# Editing a minibinder against a bacterial phosphatase-domain protein

The target was a bacterial protein containing a tyrosine-specific protein phosphatase domain; the sequence used may represent just one domain of it.

Target sequence: MRQKDAHSHTGQPIQVGPYTIYVAGAMHLDPDILSEFDVLIPLTEQLPPLGIGNFFLVLSAQLPDFGGVPDDWVEFLCGRVIPLLARCHQTGERVLCFCTAGHGRTGTLLASLIAILETEEETPDPIAAVRERHCHHAVETMAQAEGIFSLRGREVPSQYLNLR

The site centred on the target's F56–L59 strand and the preceding L47–F55 loop, flanked by residues around D38, a helix bearing R80, L84 and R87, and the loop residue E93.

Starting minibinder, 83 residues: NRDEILEKLMKFIEENKSPEDILKFFKREVQKMGFDVVGNFEPMMKEFKEMDPEEQKKKAEDAVKRGSPRGLFYLLLAVLILQ

All structures and outcomes described here came from computation, and none was measured in an experiment. Each step applied edits to the working design, the best sequence so far, and was compared with it.

## Step 1: M33Q/G34D/S68N/R70H

M33Q/G34D/S68N/R70H ranked lower than the starting design. The edits added polarity in and just after the binder's helix 2, enlarged a loop serine, and replaced a helix 5 arginine with a shorter, mostly neutral histidine. Neither design could be placed reliably on the target, so contacts could not explain the result.

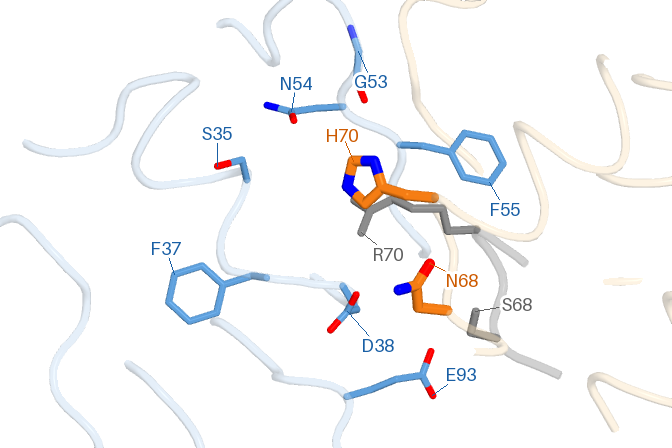
Binder edits R70H and S68N near target D38, F55 and E93, with old side chains in gray, new ones in orange and target residues in blue. Each close-up shows one of several predicted models, with close polar atoms joined by dashes; the text counts only contacts that most of the models share.

## Step 2: F35I/N40A

With F35I/N40A, the design ranked lower. In the loops flanking the binder's strand, an aromatic ring became a branched aliphatic group and an amide became a methyl. The binding geometry remained uncertain, and the edits were dropped.

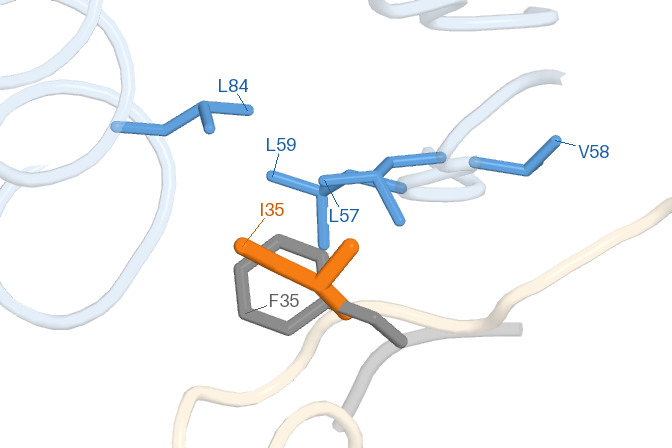
Binder edit F35I beside target L57, V58, L59 and L84.

## Step 3: G34A/N40R/F41Y/R66E

G34A/N40R/F41Y/R66E also ranked lower. It restricted one binder loop, put a positive charge in another, added a hydroxyl in helix 3 and reversed a charge in helix 4. Without a dependable model of the complex, the cause stayed unknown.

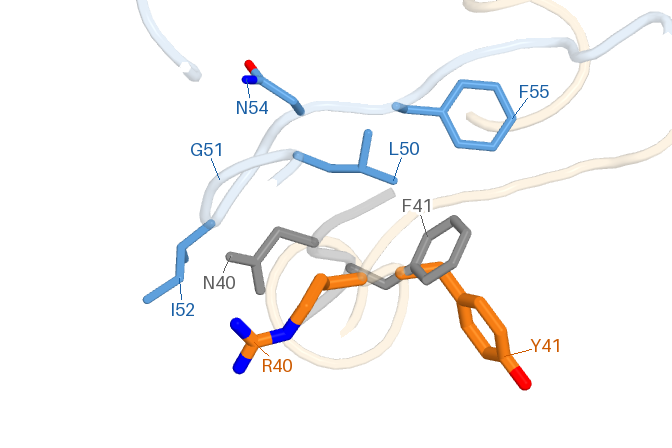
Binder edits N40R and F41Y near target L50, I52, N54 and F55.

## Step 4: V30L/V38L

The pair V30L/V38L ranked lower and was set aside. Valines in the binder's helix 2 and strand each grew by a carbon while remaining aliphatic. This modest gain in bulk produced no well-defined placement on the target.

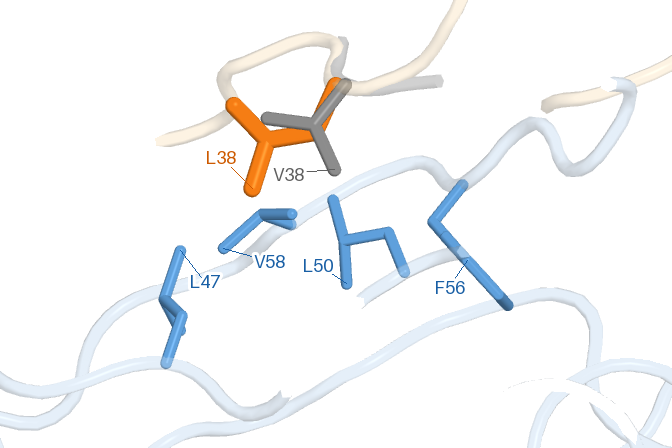
Binder edit V38L among target L47, L50, F56 and V58.

## Step 5: F35G/R70Y

F35G/R70Y gave a lower rank. The binder lost a loop side chain altogether and exchanged a positive charge in helix 5 for an aromatic ring. Its position was again unresolved, leaving no contacts to interpret.

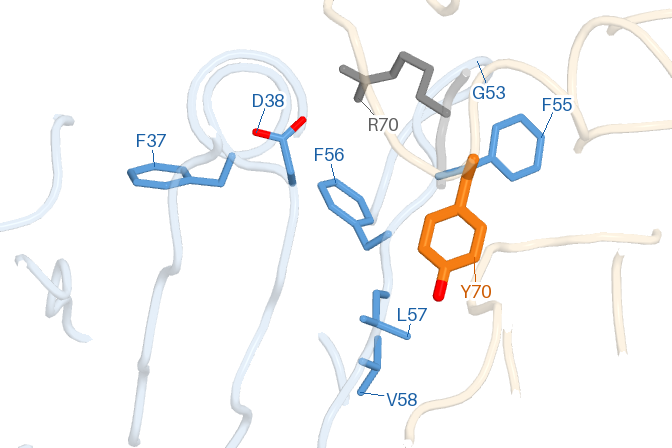
Binder edit R70Y near target F37, D38, F55 and L57.

## Step 6: M33L/D36E

M33L/D36E left the rank about the same, so the starting design was retained. This variant did settle into a defined position. Binder E36 formed a backbone hydrogen bond with the backbone of target V58, as neighbouring strands do, while L33 in helix 2 only grazed target R80. A plausible strand pairing was evidently not enough to lift the rank.

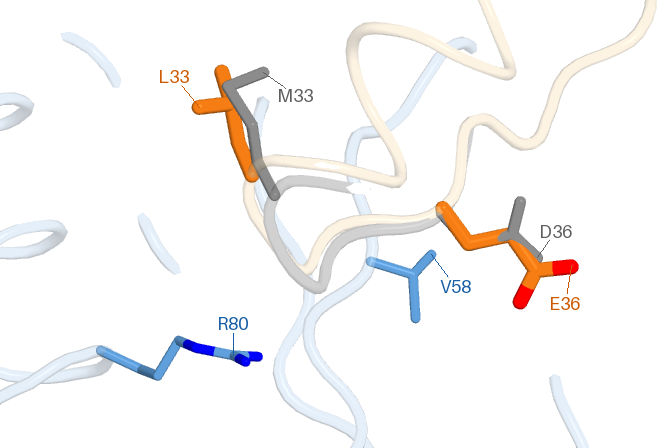
Binder edits D36E and M33L with target V58 and R80.

## Step 7: F41W/R66Y

F41W/R66Y ranked about level with the starting design and was not kept. Here too the complex could be interpreted: W41 in the binder's helix 3 lay against target F55, and Y66 in helix 4 against target Q90 and T91. Large rings offer broad packing surfaces, but these contacts brought no net advantage.

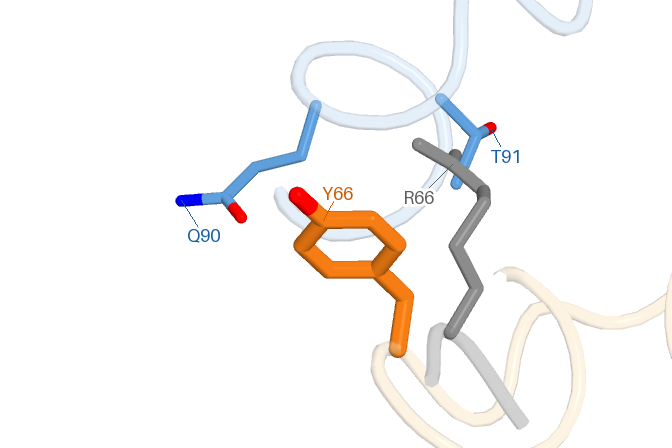
Binder edit R66Y near target Q90 and T91, with the old binder superimposed on the new pose.

## Step 8: F26L/G34A/D36Q/R66K

After F26L/G34A/D36Q/R66K, the design ranked lower. The edits removed a ring from the binder's helix 2, added a methyl to a loop, neutralized a strand residue and shortened a basic side chain in helix 4. No trustworthy arrangement emerged to explain the decline.

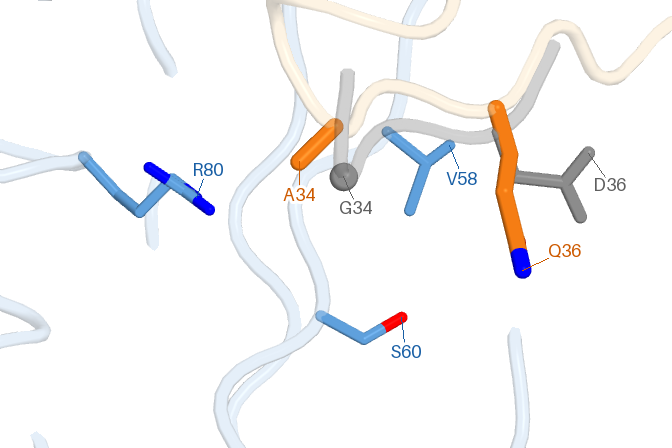
Binder edits D36Q and G34A near target V58, S60 and R80.

## Step 9: V30F/V38Y

V30F/V38Y ranked higher and became the working design. The binder now had a defined position, with F30 in helix 2 resting on target L57. On the binder's strand, Y38 packed against target L47 and L50, hydrogen-bonded to the backbone of target P48, and paired its own backbone with that of target F56.

Leucines at these same positions had ranked lower in step 4, suggesting that hydrophobic character alone was insufficient. Aromatic rings reach farther, and tyrosine can lie between nonpolar side chains while offering its hydroxyl to an exposed backbone group. Because the edits came together, their separate contributions remained unknown.

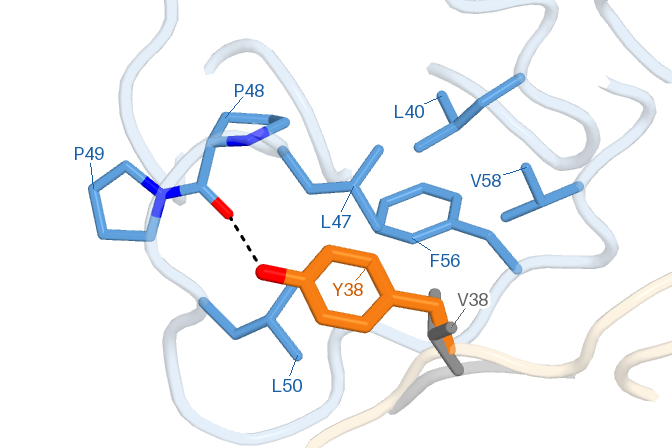
Binder edit V38Y among target L47, P48, L50 and F56.

## Step 10: Y38W/G67A

Y38W/G67A ranked lower than the new working design. Previously, binder Y38 had engaged the target's loop and strand, and the backbone of binder G67 had hydrogen-bonded to target R87. Afterwards, the binder could no longer be placed with confidence.

Tryptophan may have been too bulky, and it lacks tyrosine's hydroxyl. Alternatively, alanine may have disfavored a loop shape available to glycine. Both edits were discarded.

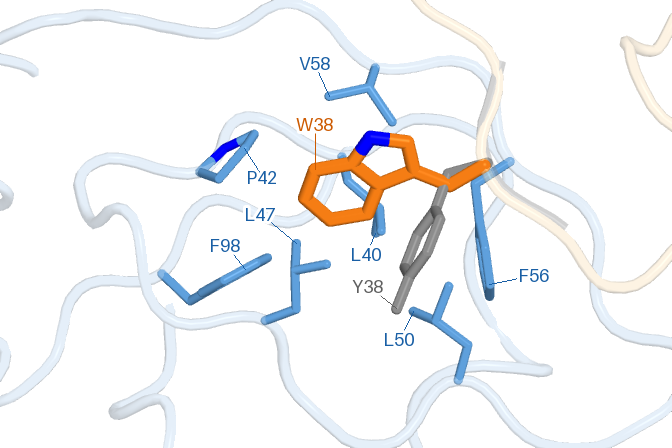
Binder edit Y38W near target L40, L47, L50, F56 and V58.

## Step 11: R2Y/P53E

R2Y/P53E made little difference to the rank and was not carried forward. In helix 1, binder R2 had sat close to another positive charge, target R87; Y2 packed against that arginine instead. Binder position 53, in helix 4, had no persistent target contact in either form.

Elsewhere, binder Y38 gained packing with target V58, and binder R70 shifted a hydrogen bond from the backbone of target F55 to that of G53. Removing a like-charge pairing looked favorable, but the contacts did not explain why the rank held still.

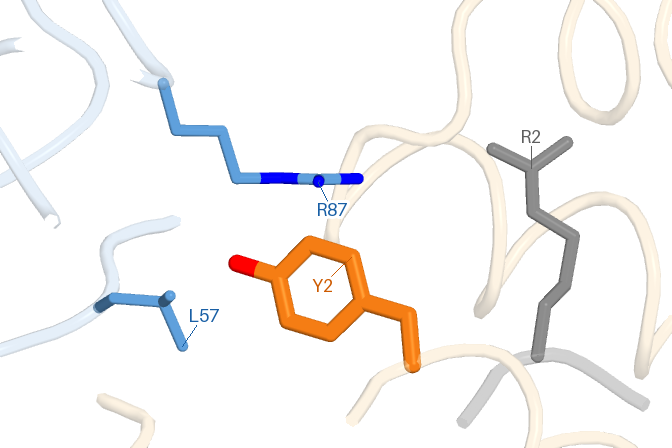
Binder edit R2Y with target L57 and R87.

## Step 12: G39T/R66K/S68T/L82R

The design carrying G39T/R66K/S68T/L82R ranked higher, and all four edits were kept. Just after the binder's strand, G39 had only brushed target L50, N54 and F55. T39 hydrogen-bonded to the backbone of target N54 and packed on target F55, a combination suited to threonine's hydroxyl and methyl groups.

Binder T68 still lay against target E93 but lost serine's hydrogen bond to it. Binder K66 remained peripheral, and position 82 made no lasting contact. Binder Y38 gained packing with target F56 and V58, and the backbone of binder G34 bonded to target R80. Meanwhile, binder N40 lost its backbone pairing with target N54, and binder F41 left target F55.

T39 thus appeared to take over its neighbours' partners, although no variant isolated its effect.

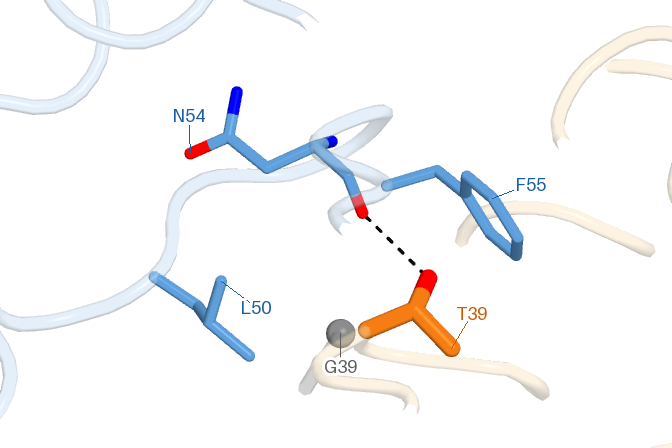
Binder edit G39T beside target L50, N54 and F55.

## Step 13: F30S/T68Q

F30S/T68Q ranked lower and was rejected. The small, polar binder S30 scarcely reached target L57, which phenylalanine had covered. Binder Q68 only skimmed target D38 and E93, where threonine had packed on E93, and binder Y38 lost contact with target V58. Looser packing at several places probably accounted for the decline.

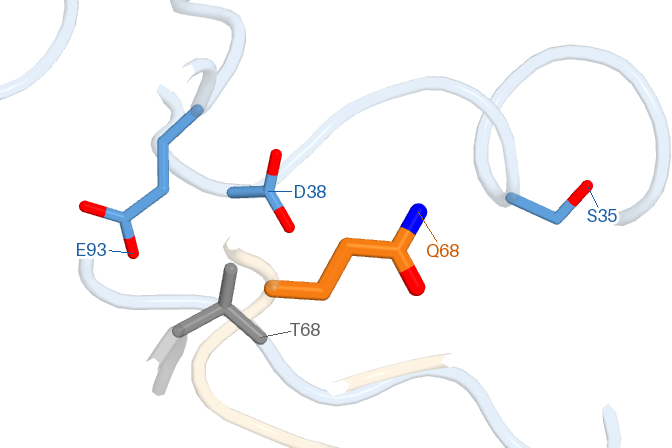
Binder edit T68Q near target S35, D38 and E93, with the old binder superimposed on the new pose.

## Step 14: M33L/D36E/E50K/R70K

With M33L/D36E/E50K/R70K, the rank was essentially unchanged, and the working design stayed as it was. Binder R70 had formed a salt bridge with target D38 and hydrogen bonds to the backbones of target F37 and F55; K70 retained only the packing on F55. Binder position 33 also lost its backbone hydrogen bond to target R80.

Binder E36 preserved the pairing with target V58, and binder position 50, in helix 3, stayed out of steady contact. The lost polar bonds may have been worth little because water competes for such groups, or the edits may have offset one another.

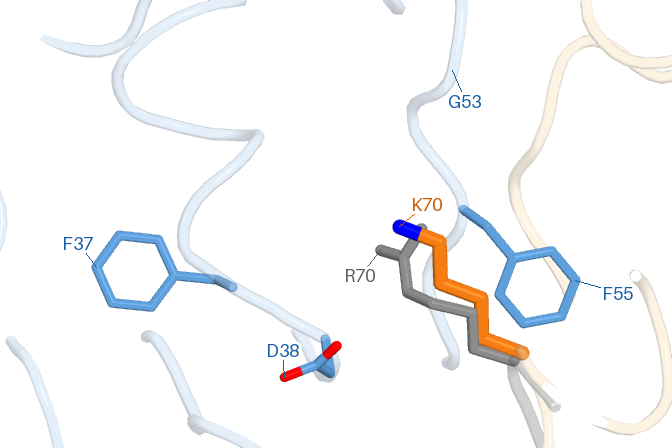
Binder edit R70K near target F37, D38, G53 and F55.

## Step 15: R2Y/P69A

R2Y/P69A ranked far higher, and both edits entered the working design. Binder Y2 again replaced a like-charge encounter with packing on target R87. At the start of helix 5, binder P69 had touched target L57; A69 packed against both F55 and L57 and made a backbone hydrogen bond to target E93. The bond between binder G34 and target R80 was lost.

Proline has no backbone NH, whereas alanine can offer one to a carboxylate, a particularly suitable partner at a helix's amino end. Since R2Y had brought no gain alongside P53E in step 11, P69A was plausibly important. It was never tested alone, however, and the surrounding sequence had changed, so the edits may have acted together.

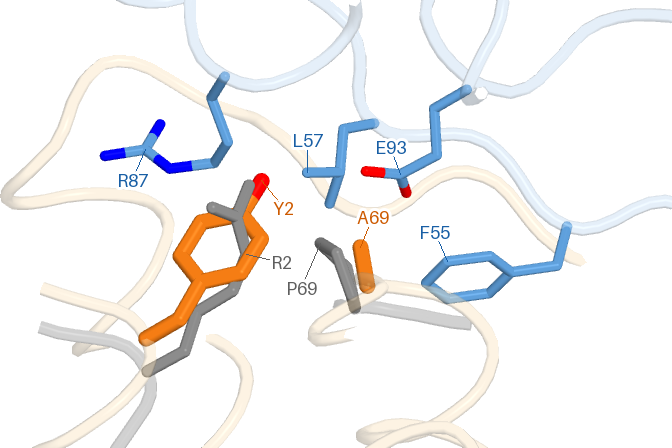
Binder edits P69A and R2Y with target F55, L57, R87 and E93.

## Step 16: Y2L/M33Q/Y38I/E47D

Y2L/M33Q/Y38I/E47D ranked far lower and was abandoned. Binder I38 preserved the strand pairing and contacts with target L47, L50 and V58, but lost the packing on target F56 and the hydrogen bond to target P48. In helix 3, the shorter binder D47 barely reached target I52, against which glutamate had rested.

Binder L2 still packed on target R87, and position 33 remained marginal. Binder N40 exchanged packing on target L50 for a hydrogen bond to the backbone of target G51, while binder F26 and M44 gained contact with target F55. Losing tyrosine's reach and hydroxyl was a likely contributor, consistent with steps 4 and 10, though the accompanying edits prevented a firm attribution.

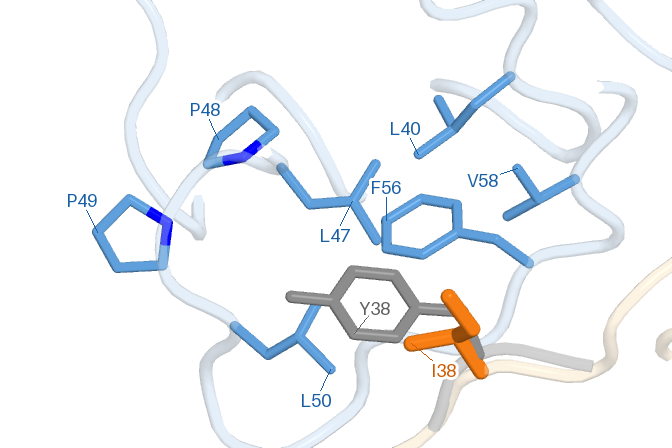
Binder edit Y38I among target L47, P48, L50, F56 and V58.

## Step 17: D36E/P43A

D36E/P43A ranked about the same and was not adopted. Binder E36 maintained the hydrogen bond with target V58, as expected for a contact between backbones. In helix 3, binder A43 made only glancing contact with target I52, where proline had packed, and binder N40 lost its packing on target L50. These loop contacts appeared to tolerate some loosening.

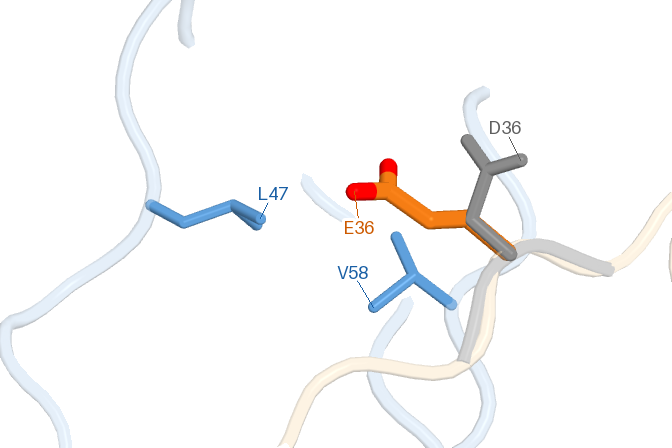
Binder edit D36E near target L47 and V58.

## What the predictions favor

The best design came from step 15 and carried R2Y/V30F/V38Y/G39T/R66K/S68T/P69A/L82R. It ranked far higher than the start and had a confidently predicted interface, although actual binding remained untested.

Final sequence: NYDEILEKLMKFIEENKSPEDILKFFKREFQKMGFDVYTNFEPMMKEFKEMDPEEQKKKAEDAVKKGTARGLFYLLLAVLIRQ

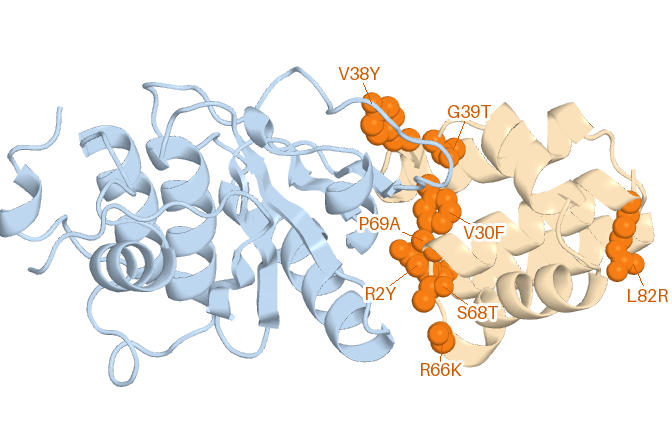
The whole final complex, with the target in pale blue, the binder in pale orange and side chains that differ from the start as orange spheres.

The predictions favor a binder strand whose positions 36 and 38 pair with the backbones of target V58 and F56. Position 36 accepts either aspartate or glutamate. Position 38 appears to need tyrosine, which combines hydrophobic packing with a hydrogen bond to target P48, while threonine at 39 suits target N54 and F55.

Around that strand, the favored designs cover target F55 and L57 with nonpolar groups from binder F30, F35, V37, A69 and F73. Target E93 is met by a compact threonine at binder position 68 and a small residue with a free backbone NH at 69, and target R87 by an uncharged ring at position 2. The polar contacts of binder R70 and the packing of binder P43 seem less essential.

With the caution that edits were always tested in groups, the predictions argue against aliphatic residues or tryptophan at binder position 38, a small polar residue at 30, proline at 69, and a positive charge facing target R87.